Shaping a minibinder against a TfoX N-terminal domain

A protein surface that mixes greasy and polar side chains asks two things of a binder: it must cover the nonpolar groups closely, and it must offer partners to any polar groups it shields from water. Our target, a TfoX N-terminal domain-containing protein from Rhodobacterales, poses this problem on a set of strands and loops where methionines and aromatic rings lie among arginine, lysine and serine.

The target sequence is: MSIDDSDIAFAVDLFSGLGGLTKRKMFGGMCLYRDGTVFALLSSTGRIYLKTKDPAALYGQETEQFHTMPYWALPEDALDDPETAVGYARAALSLL

The starting design, an 84-residue minibinder, is: NENGENSSPETRALLRRAFRVLLRIYRARLARGAAEATPAEEEEEEASMEGLSPSNRDFFFMIFLMMEDNYSEAELRAQFRALQ

Here is the predicted structure of the unmutated complex.
């Protein structure tokens, strides 16, 4: 199943406060970029992951990892709290 | 699963088709120095997904992420071999 437009719109809105947001859809998923730097992905099921090598440092917990890649699922408490989601995204970008 | 899902000749043919498309687009991007796919490339990417399972689509998305992190073509090929 491919990611649908509602999942894309949700994620773009969630991270809109970050600024400099661009996106690219491919192979049934999507990458989100801040000023050309990839910081997040949406899987084919619409789940949101942030790029980090250390989810415990970023989130205070381990969440689901996207396969073997350094992308870890956004905690559920951020999904309806854009300020928290943007905060995680900024932190993830600073730790890259 | 890798042993059951990817072992059939039909599935392996679909996987090889998708990987050839991915590599051709990767090489074209390198040659022109641009990150963005052309409209023709986007159509080709979408068509290459036909018949792939959700797990295999995620696998190719993973390889694409490796491309975005400047992995070499040799590393992409090694990852694809591990799938088969």
């Amino acid at each position: 199943m491919s990611i649908d437009d509602s999942d894309i719109a949700f994620a773009v809105d969630l991270f809109s406060g970050l600024g400099g947001l661009t996106k690219r859809k491919m192979f049934g998923g999507m990458c989100l970029y801040r000023d050309g730097t990839v910081f997040a992905l949406l899987s084919s099921t619409g789940r949101i992951y942030l790029k980090t090598k250390d989810p415990a440092a970023l989130y205070g917990q381990e969440t689901e990892q996207f396969h073997t890649m350094p992308y870890w699922a956004l905690p559920e408490d951020a999904l309806d709290d854009p300020e928290t989601a943007v905060g995680y995204a900024r932190a993830a970008l600073s730790l890259l | 699963n890798e042993n059951g899902e990817n072992s059939s000749p039909e599935t392996r043919a679909l996987l090889r088709r998708a990987f050839r498309v991915l590599l051709r687009i990767y090489r074209a991007r390198l040659a022109r120095g641009a990150a963005e796919a052309t409209p023709a490339e986007e159509e080709e990417e979408e068509a290459s997904m036909e018949g792939l399972s959700p797990s295999n689509r995620d696998f190719f998305f993973m390889i694409f992420l490796m491309m975005e992190d400047n992995y070499s073509e040799a590393e992409l090929r090694a990852q694809f071999r591990a799938l088969q």

Nothing here is measured; all structures and outcomes come from a predictive model.

In the starting design, binder residues L22, E45, M49 and F60 gather around target F27. Along binder helix 3, F61 and L65 rest against target L41 and F66, while F64 meets target R24 and M26. Salt bridges join binder E45 to target R24 and binder D69 to target K51. This design is the first lead. Every mutation is in the binder, and each variant is made from the current lead and compared with it.

With L65→W, predicted binding suffers. The leucine, on helix 3, sits against target L41, F66 and Y71, whereas the tryptophan cannot be placed with confidence. Its double ring may be too large for the space, although an uncertain structure cannot establish this. The starting design remains the current lead.

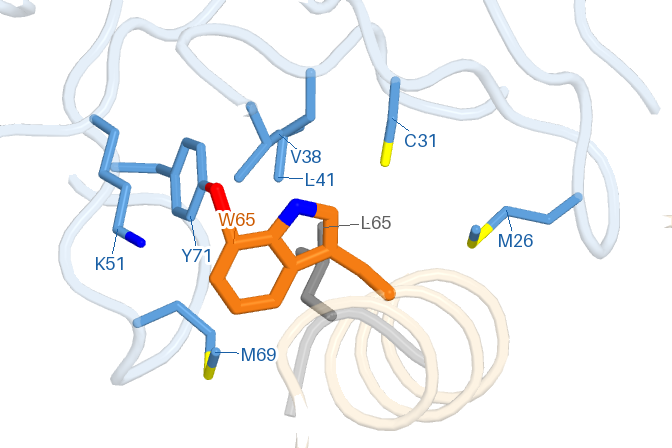
L65→W is shown with the old side chain in gray, the new one in orange and target residues, including L41, M69 and Y71, in blue. Throughout, dashed lines are the polar contacts of just the one model drawn; the text counts only contacts that most of the models share.

The A37→P/F64→Y mutant should bind the target about as well as the current lead. In a binder loop, proline gives up the alanine's glancing contact with target R24. On helix 3, tyrosine retains the contact with target M26, reaches F27 and hydrogen-bonds to R24. The two changes may offset each other, or both may matter little. Neither is kept.

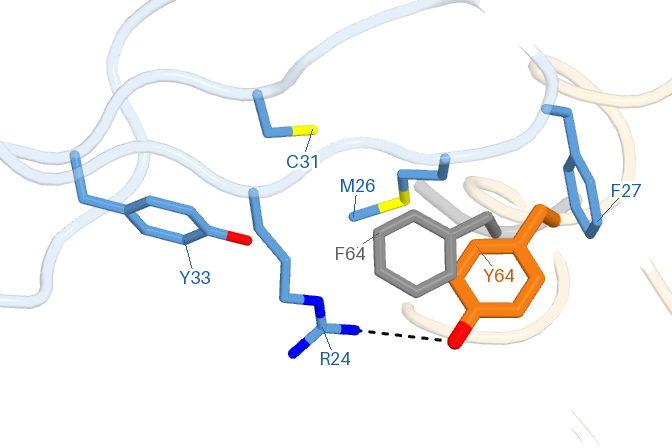
F64→Y is shown beside target R24, M26 and F27.

In our computational screen, A37→S/D58→Q is predicted to leave binding essentially unchanged. The loop serine gains a hydrogen bond to target R24. On helix 3, the aspartate lies against target F66, but the glutamine only grazes F27, S44, F66 and H67. An exposed hydrogen bond often earns little because it replaces one to water, which may apply here. The lead is unchanged.

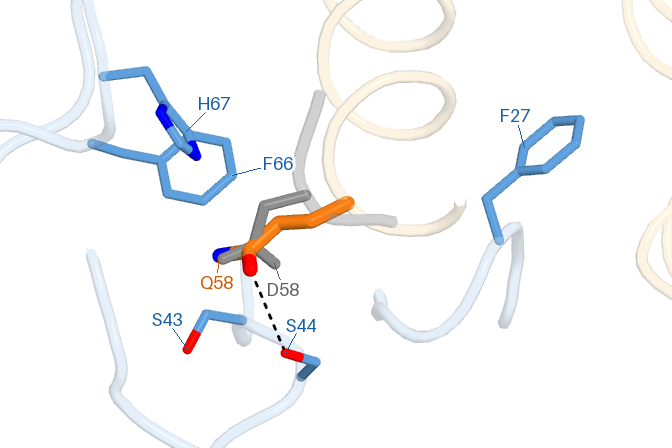
D58→Q is shown near target S44, F66 and H67.

Introducing E36→H/D58→E is expected to raise binding to the target greatly. Loop residue E36 has no steady partner, but histidine there hydrogen-bonds to target R24 and lies against both R24 and Y33. Glutamate at 58, one methylene longer than aspartate, keeps the contact with target F66 and hydrogen-bonds to S44 and H67. Elsewhere, binder E46 gains a hydrogen bond to the backbone of target F27. The pair plausibly secures two separate polar patches, but the credit cannot be divided between the mutations. Both are carried forward in the new lead.

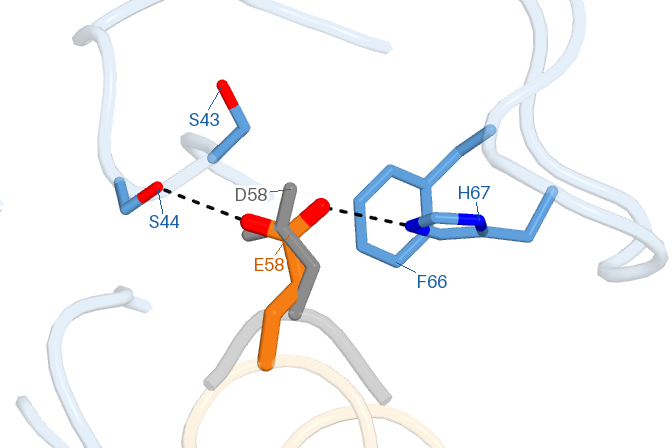
D58→E is shown with target S43, S44, F66 and H67.

In the R57→V variant, modelled recognition of the target is poorer. Valine on helix 3 makes fuller contact with target F27 than the arginine does. However, binder E58 loses its hydrogen bond to target S44, and binder F64 and E68 lose their contact and salt bridge, respectively, with target R24. These indirect losses seem to outweigh the local gain, and R57 stays.

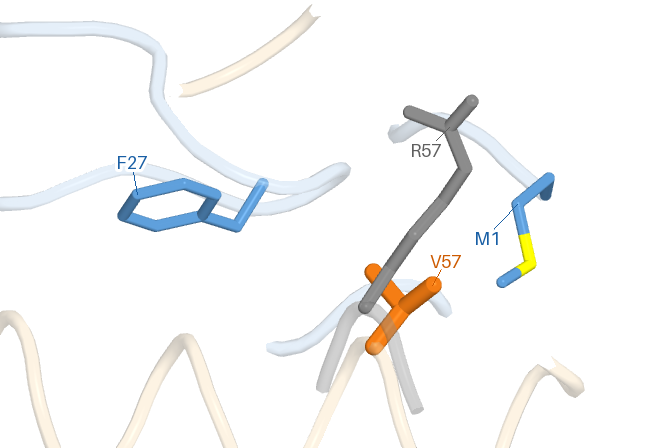
R57→V is shown beside target M1 and F27.

As for H36→Y, predicted binding is about the same. The loop trades the histidine's contacts with target R24 and Y33 for a hydrogen bond to the backbone of target G36. Target M26 gains binder F61 as a partner and loses binder E45. The exchange appears roughly even, and the lead keeps histidine.

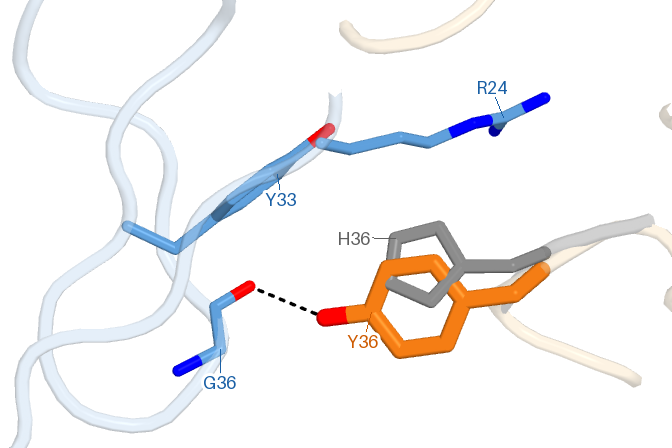
H36→Y is shown with target R24, Y33 and G36.

The L65→V mutant is predicted to bind the target far more avidly than the current lead. Valine retains the contacts with target L41 and Y71 and meets M69 in place of F66. Its neighbours on helix 3 gain as well: binder F61 reaches target L42, binder E58 hydrogen-bonds to the backbone of target S44, and binder D69 hydrogen-bonds to target Y71. Some contacts go, including the salt bridge from binder E68 to target R24. A smaller side chain probably lets the helix settle closer, a reading that also fits the poorer result with tryptophan. This variant becomes the current lead.

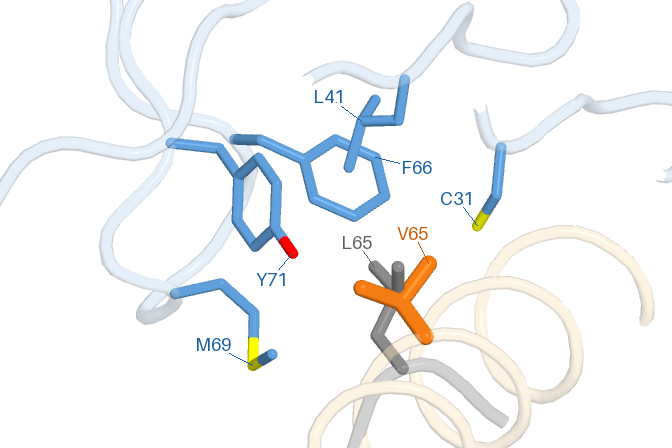
L65→V is shown among target L41, F66, M69 and Y71.

The screen predicts that E46→L weakens binding sharply. This helix 2 glutamate lies along target M26 and F27 and hydrogen-bonds to the F27 backbone. Leucine cannot form that bond and only brushes the two residues. Even beside greasy side chains, the target's backbone apparently calls for a polar partner, and E46 is retained.

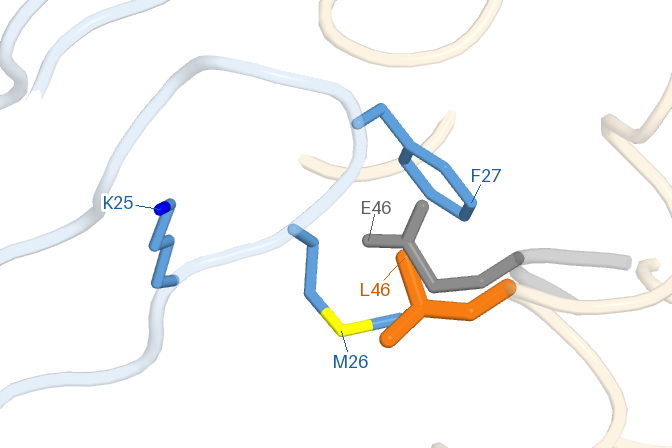
E46→L is shown next to target K25, M26 and F27.

Introducing E45→F/E68→F is expected to lower binding greatly. On helix 2, position 45 keeps target F27 but loses M26. On helix 3, position 68 gives up its hydrogen bond and packing with target Y33 and contacts M26 instead. The bond from binder E46 to the target backbone also disappears. Either ring could be responsible, and both are discarded.

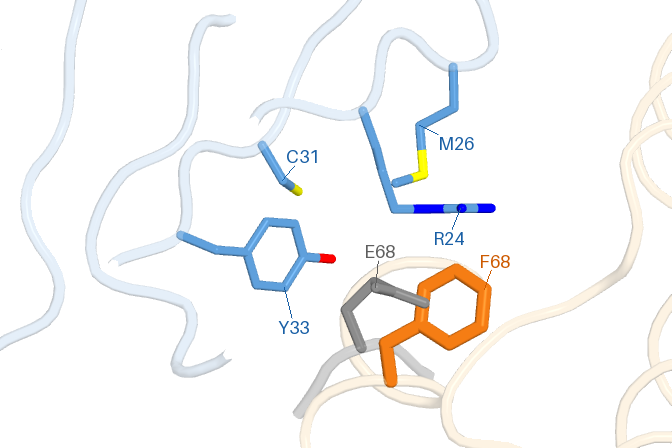
E68→F is shown with target R24, M26, C31 and Y33.

In the A37→P/F64→Y variant, now built on the current lead, computed recognition is about the same. Proline, like alanine, only skims target R24. Tyrosine preserves the ring's contacts with target M26, F27 and C31 and adds a hydrogen bond to R24, but binder E46 loses its hold on target F27. Gain and loss may cancel, and the pair is again set aside.

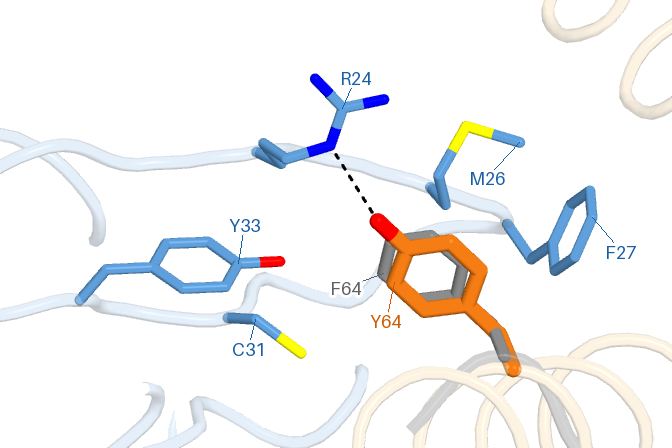
F64→Y is shown among target R24, M26, F27 and C31.

With F64→I, predicted binding suffers. Isoleucine still touches target M26 and F27 but no longer reaches C31, and binder E42 and E45 both lose contact with target M26. A short, branched side chain seems unable to fill the space that either aromatic ring covers. The lead keeps F64.

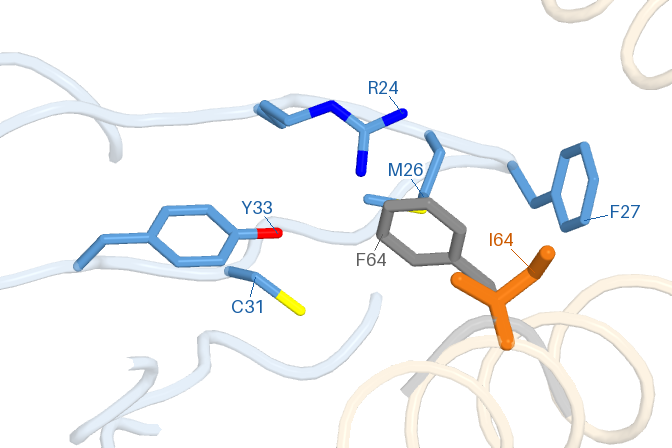
F64→I is shown beside target M26, F27 and C31.

The E45→I mutant is expected to bind less avidly than the current lead. Glutamate spans target M26 and F27, whereas isoleucine meets only F27, and binder F60 loses its own contact with that ring. Added hydrophobicity apparently does not make up for lost reach. The mutation is dropped.

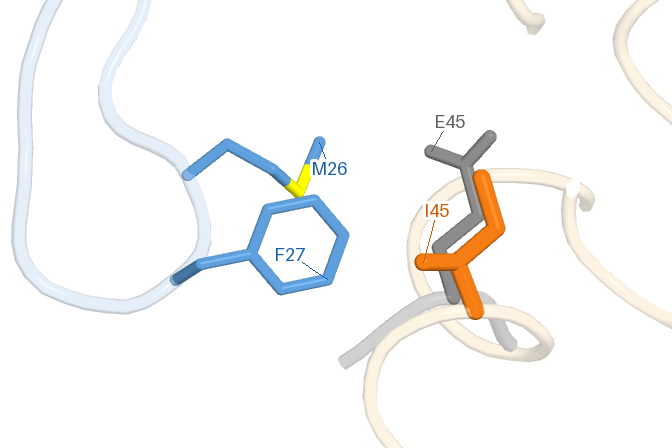
E45→I is shown with target M26 and F27.

In the screen, H36→W is predicted to weaken binding severely. Tryptophan rests against target R24 and Y33 just as histidine does, so the contacts do not explain the result. The larger ring might strain the binder loop, but that is conjecture. Histidine stays.

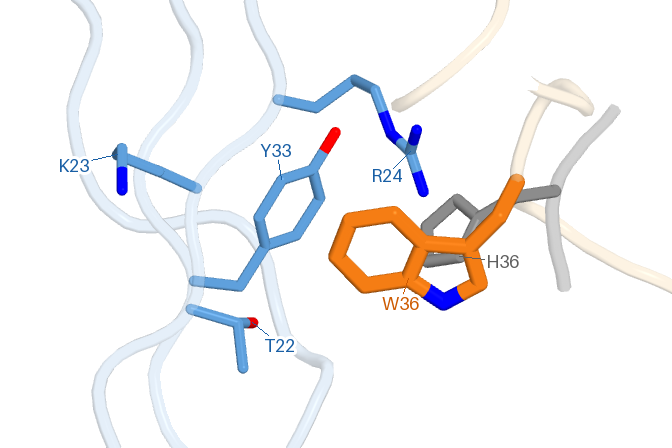
H36→W is shown near target K23, R24 and Y33.

Introducing M49→Y lowers predicted binding by a wide margin. Both side chains reach target F27 from helix 2, but with tyrosine the surroundings change. Binder H36 loses target Y33, binder E42 loses target M26, and binder E46 loses its bond to the target backbone. Binder R29 also comes close to the like-charged target R24. The bulky ring probably displaces this side of the binder, and it is not kept.

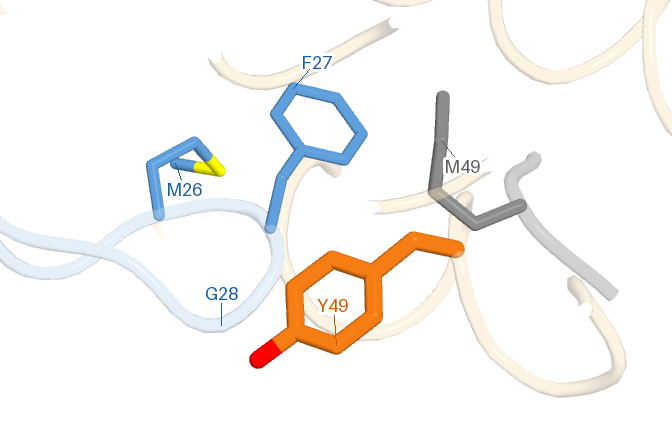
M49→Y is shown beside target M26, F27 and G28.

In the E45→M variant, modelled recognition of the target is better. Methionine touches the same target residues as glutamate, M26 and F27, so the contacts alone do not account for the gain. A likely reason is that it preserves a long, flexible chain while removing a charge from a nonpolar patch. Isoleucine and phenylalanine also remove the charge, but both lose target M26. This variant becomes the current lead.

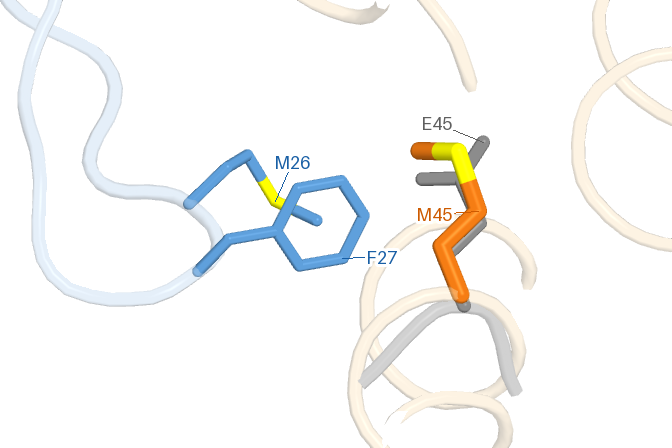
E45→M is shown with target M26 and F27.

In the case of F61→R, predicted binding suffers badly. From helix 3, the phenylalanine nestles among target G29, M30, C31, L41, L42 and F66. Arginine instead hydrogen-bonds to the backbone of target M26 and F27, and the binder shifts on the target, separating binder L22 from target F27 and binder M45 from target M26. The largely nonpolar pocket presumably cannot accommodate a charge. F61 stays.

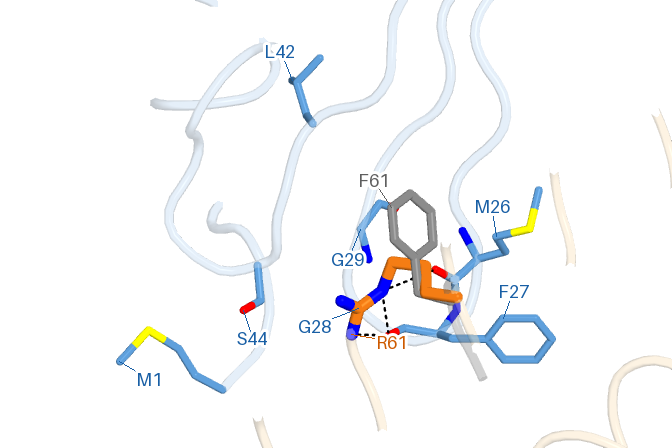
F61→R is shown near target M26, F27, G28 and G29.

The F60→V mutant is predicted to bind less avidly than the current lead. This helix 3 phenylalanine leans on target F27, which valine scarcely reaches. A few contacts form elsewhere, but binder F61 loses target L42 and binder E58 loses its bond to the backbone of target S44. The larger side chain seems to help seat the helix, and it is retained.

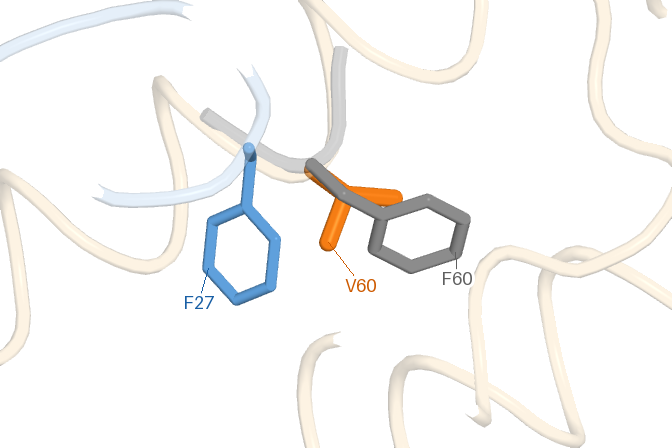
F60→V is shown beside target F27.

Our screen predicts that M49→T leaves binding about the same. Threonine maintains the contact with target F27, and no other contacts change. Taken with the tyrosine result, this suggests that position 49 accepts a smaller side chain more readily than a larger one. The lead keeps methionine.

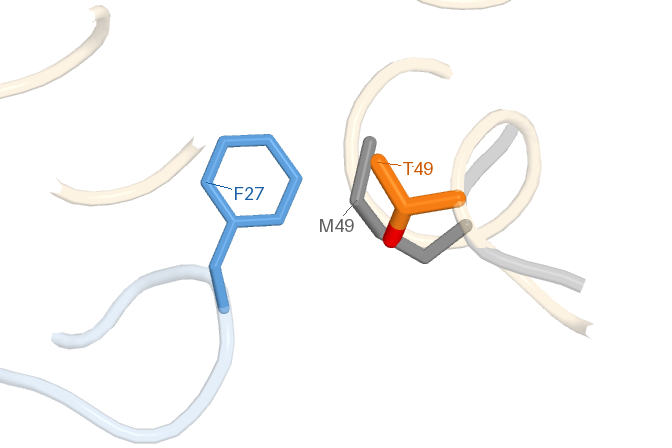
M49→T is shown next to target F27.

Introducing E42→Y/F61→Y is expected to lower binding greatly. On helix 2, position 42 exchanges a salt bridge with target R24 for a hydrogen bond and broader packing. Tyrosine at 61 hydrogen-bonds to the backbone of target M30 and L42 but loses contact with C31 and L41. The cost may lie in the missing charge pair, in a hydroxyl that unseats the ring, or in both. Neither mutation is kept.

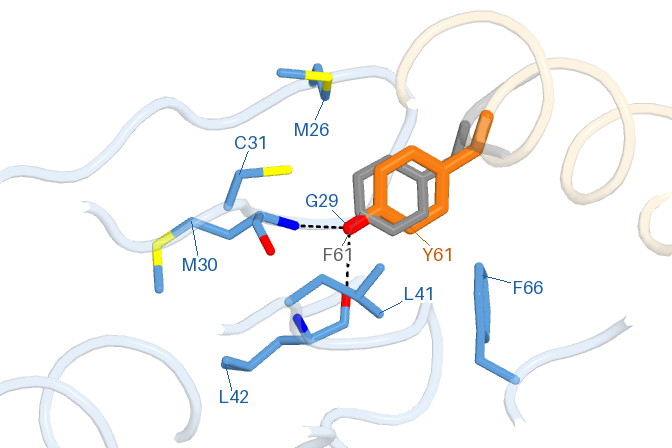
F61→Y is shown among target M30, C31, L41, L42 and F66.

The best design overall is E36→H/E45→M/D58→E/L65→V. It is predicted to bind far better than the starting design, and its interface is modelled with confidence.

Its sequence is: NENGENSSPETRALLRRAFRVLLRIYRARLARGAAHATPAEEEEMEASMEGLSPSNREFFFMIFVMMEDNYSEAELRAQFRALQ

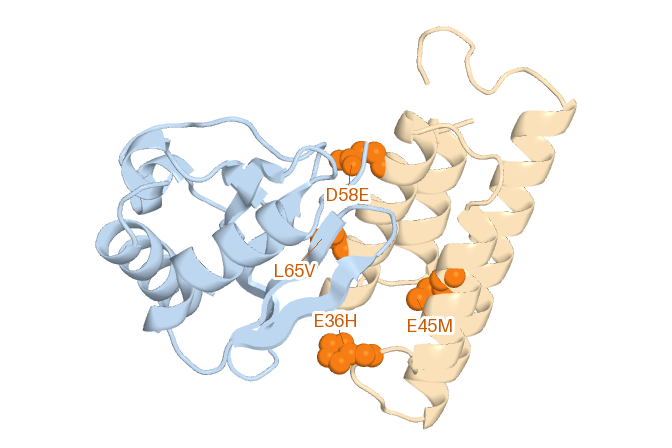
The final complex is shown with the target in pale blue, the binder in pale orange and the side chains that differ from the start as orange spheres.

For this target, the predictions favor a nonpolar centre with carefully sized side chains. On binder helix 3, that means phenylalanine at 61 for the pocket around target C31 and L41, an aromatic ring at 64 that reaches target C31, and a small valine at 65 against target L41, M69 and Y71. Around target M26 and F27, they favor a flexible methionine at binder position 45, phenylalanine at 60, and methionine or threonine at 49.

Around this centre, the predictions favor specific polar partners, most clearly binder E46 for the backbone of target F27. Binder H36, facing target R24 and Y33, and binder E58, facing target S44 and H67, are supported as a pair. The best design also matches binder E42, E68 and D69 with target R24, Y33 and K51, respectively, although no variant tests any of these alone.

The changes to avoid, on the same computed evidence, are tryptophan at binder position 36 or 65, tyrosine at 49, arginine at 61, leucine at 46, and short branched side chains at 45, 57, 60 or 64. A new hydrogen bond or a greasier side chain is not enough by itself, and each should be weighed against the contacts it displaces across the interface.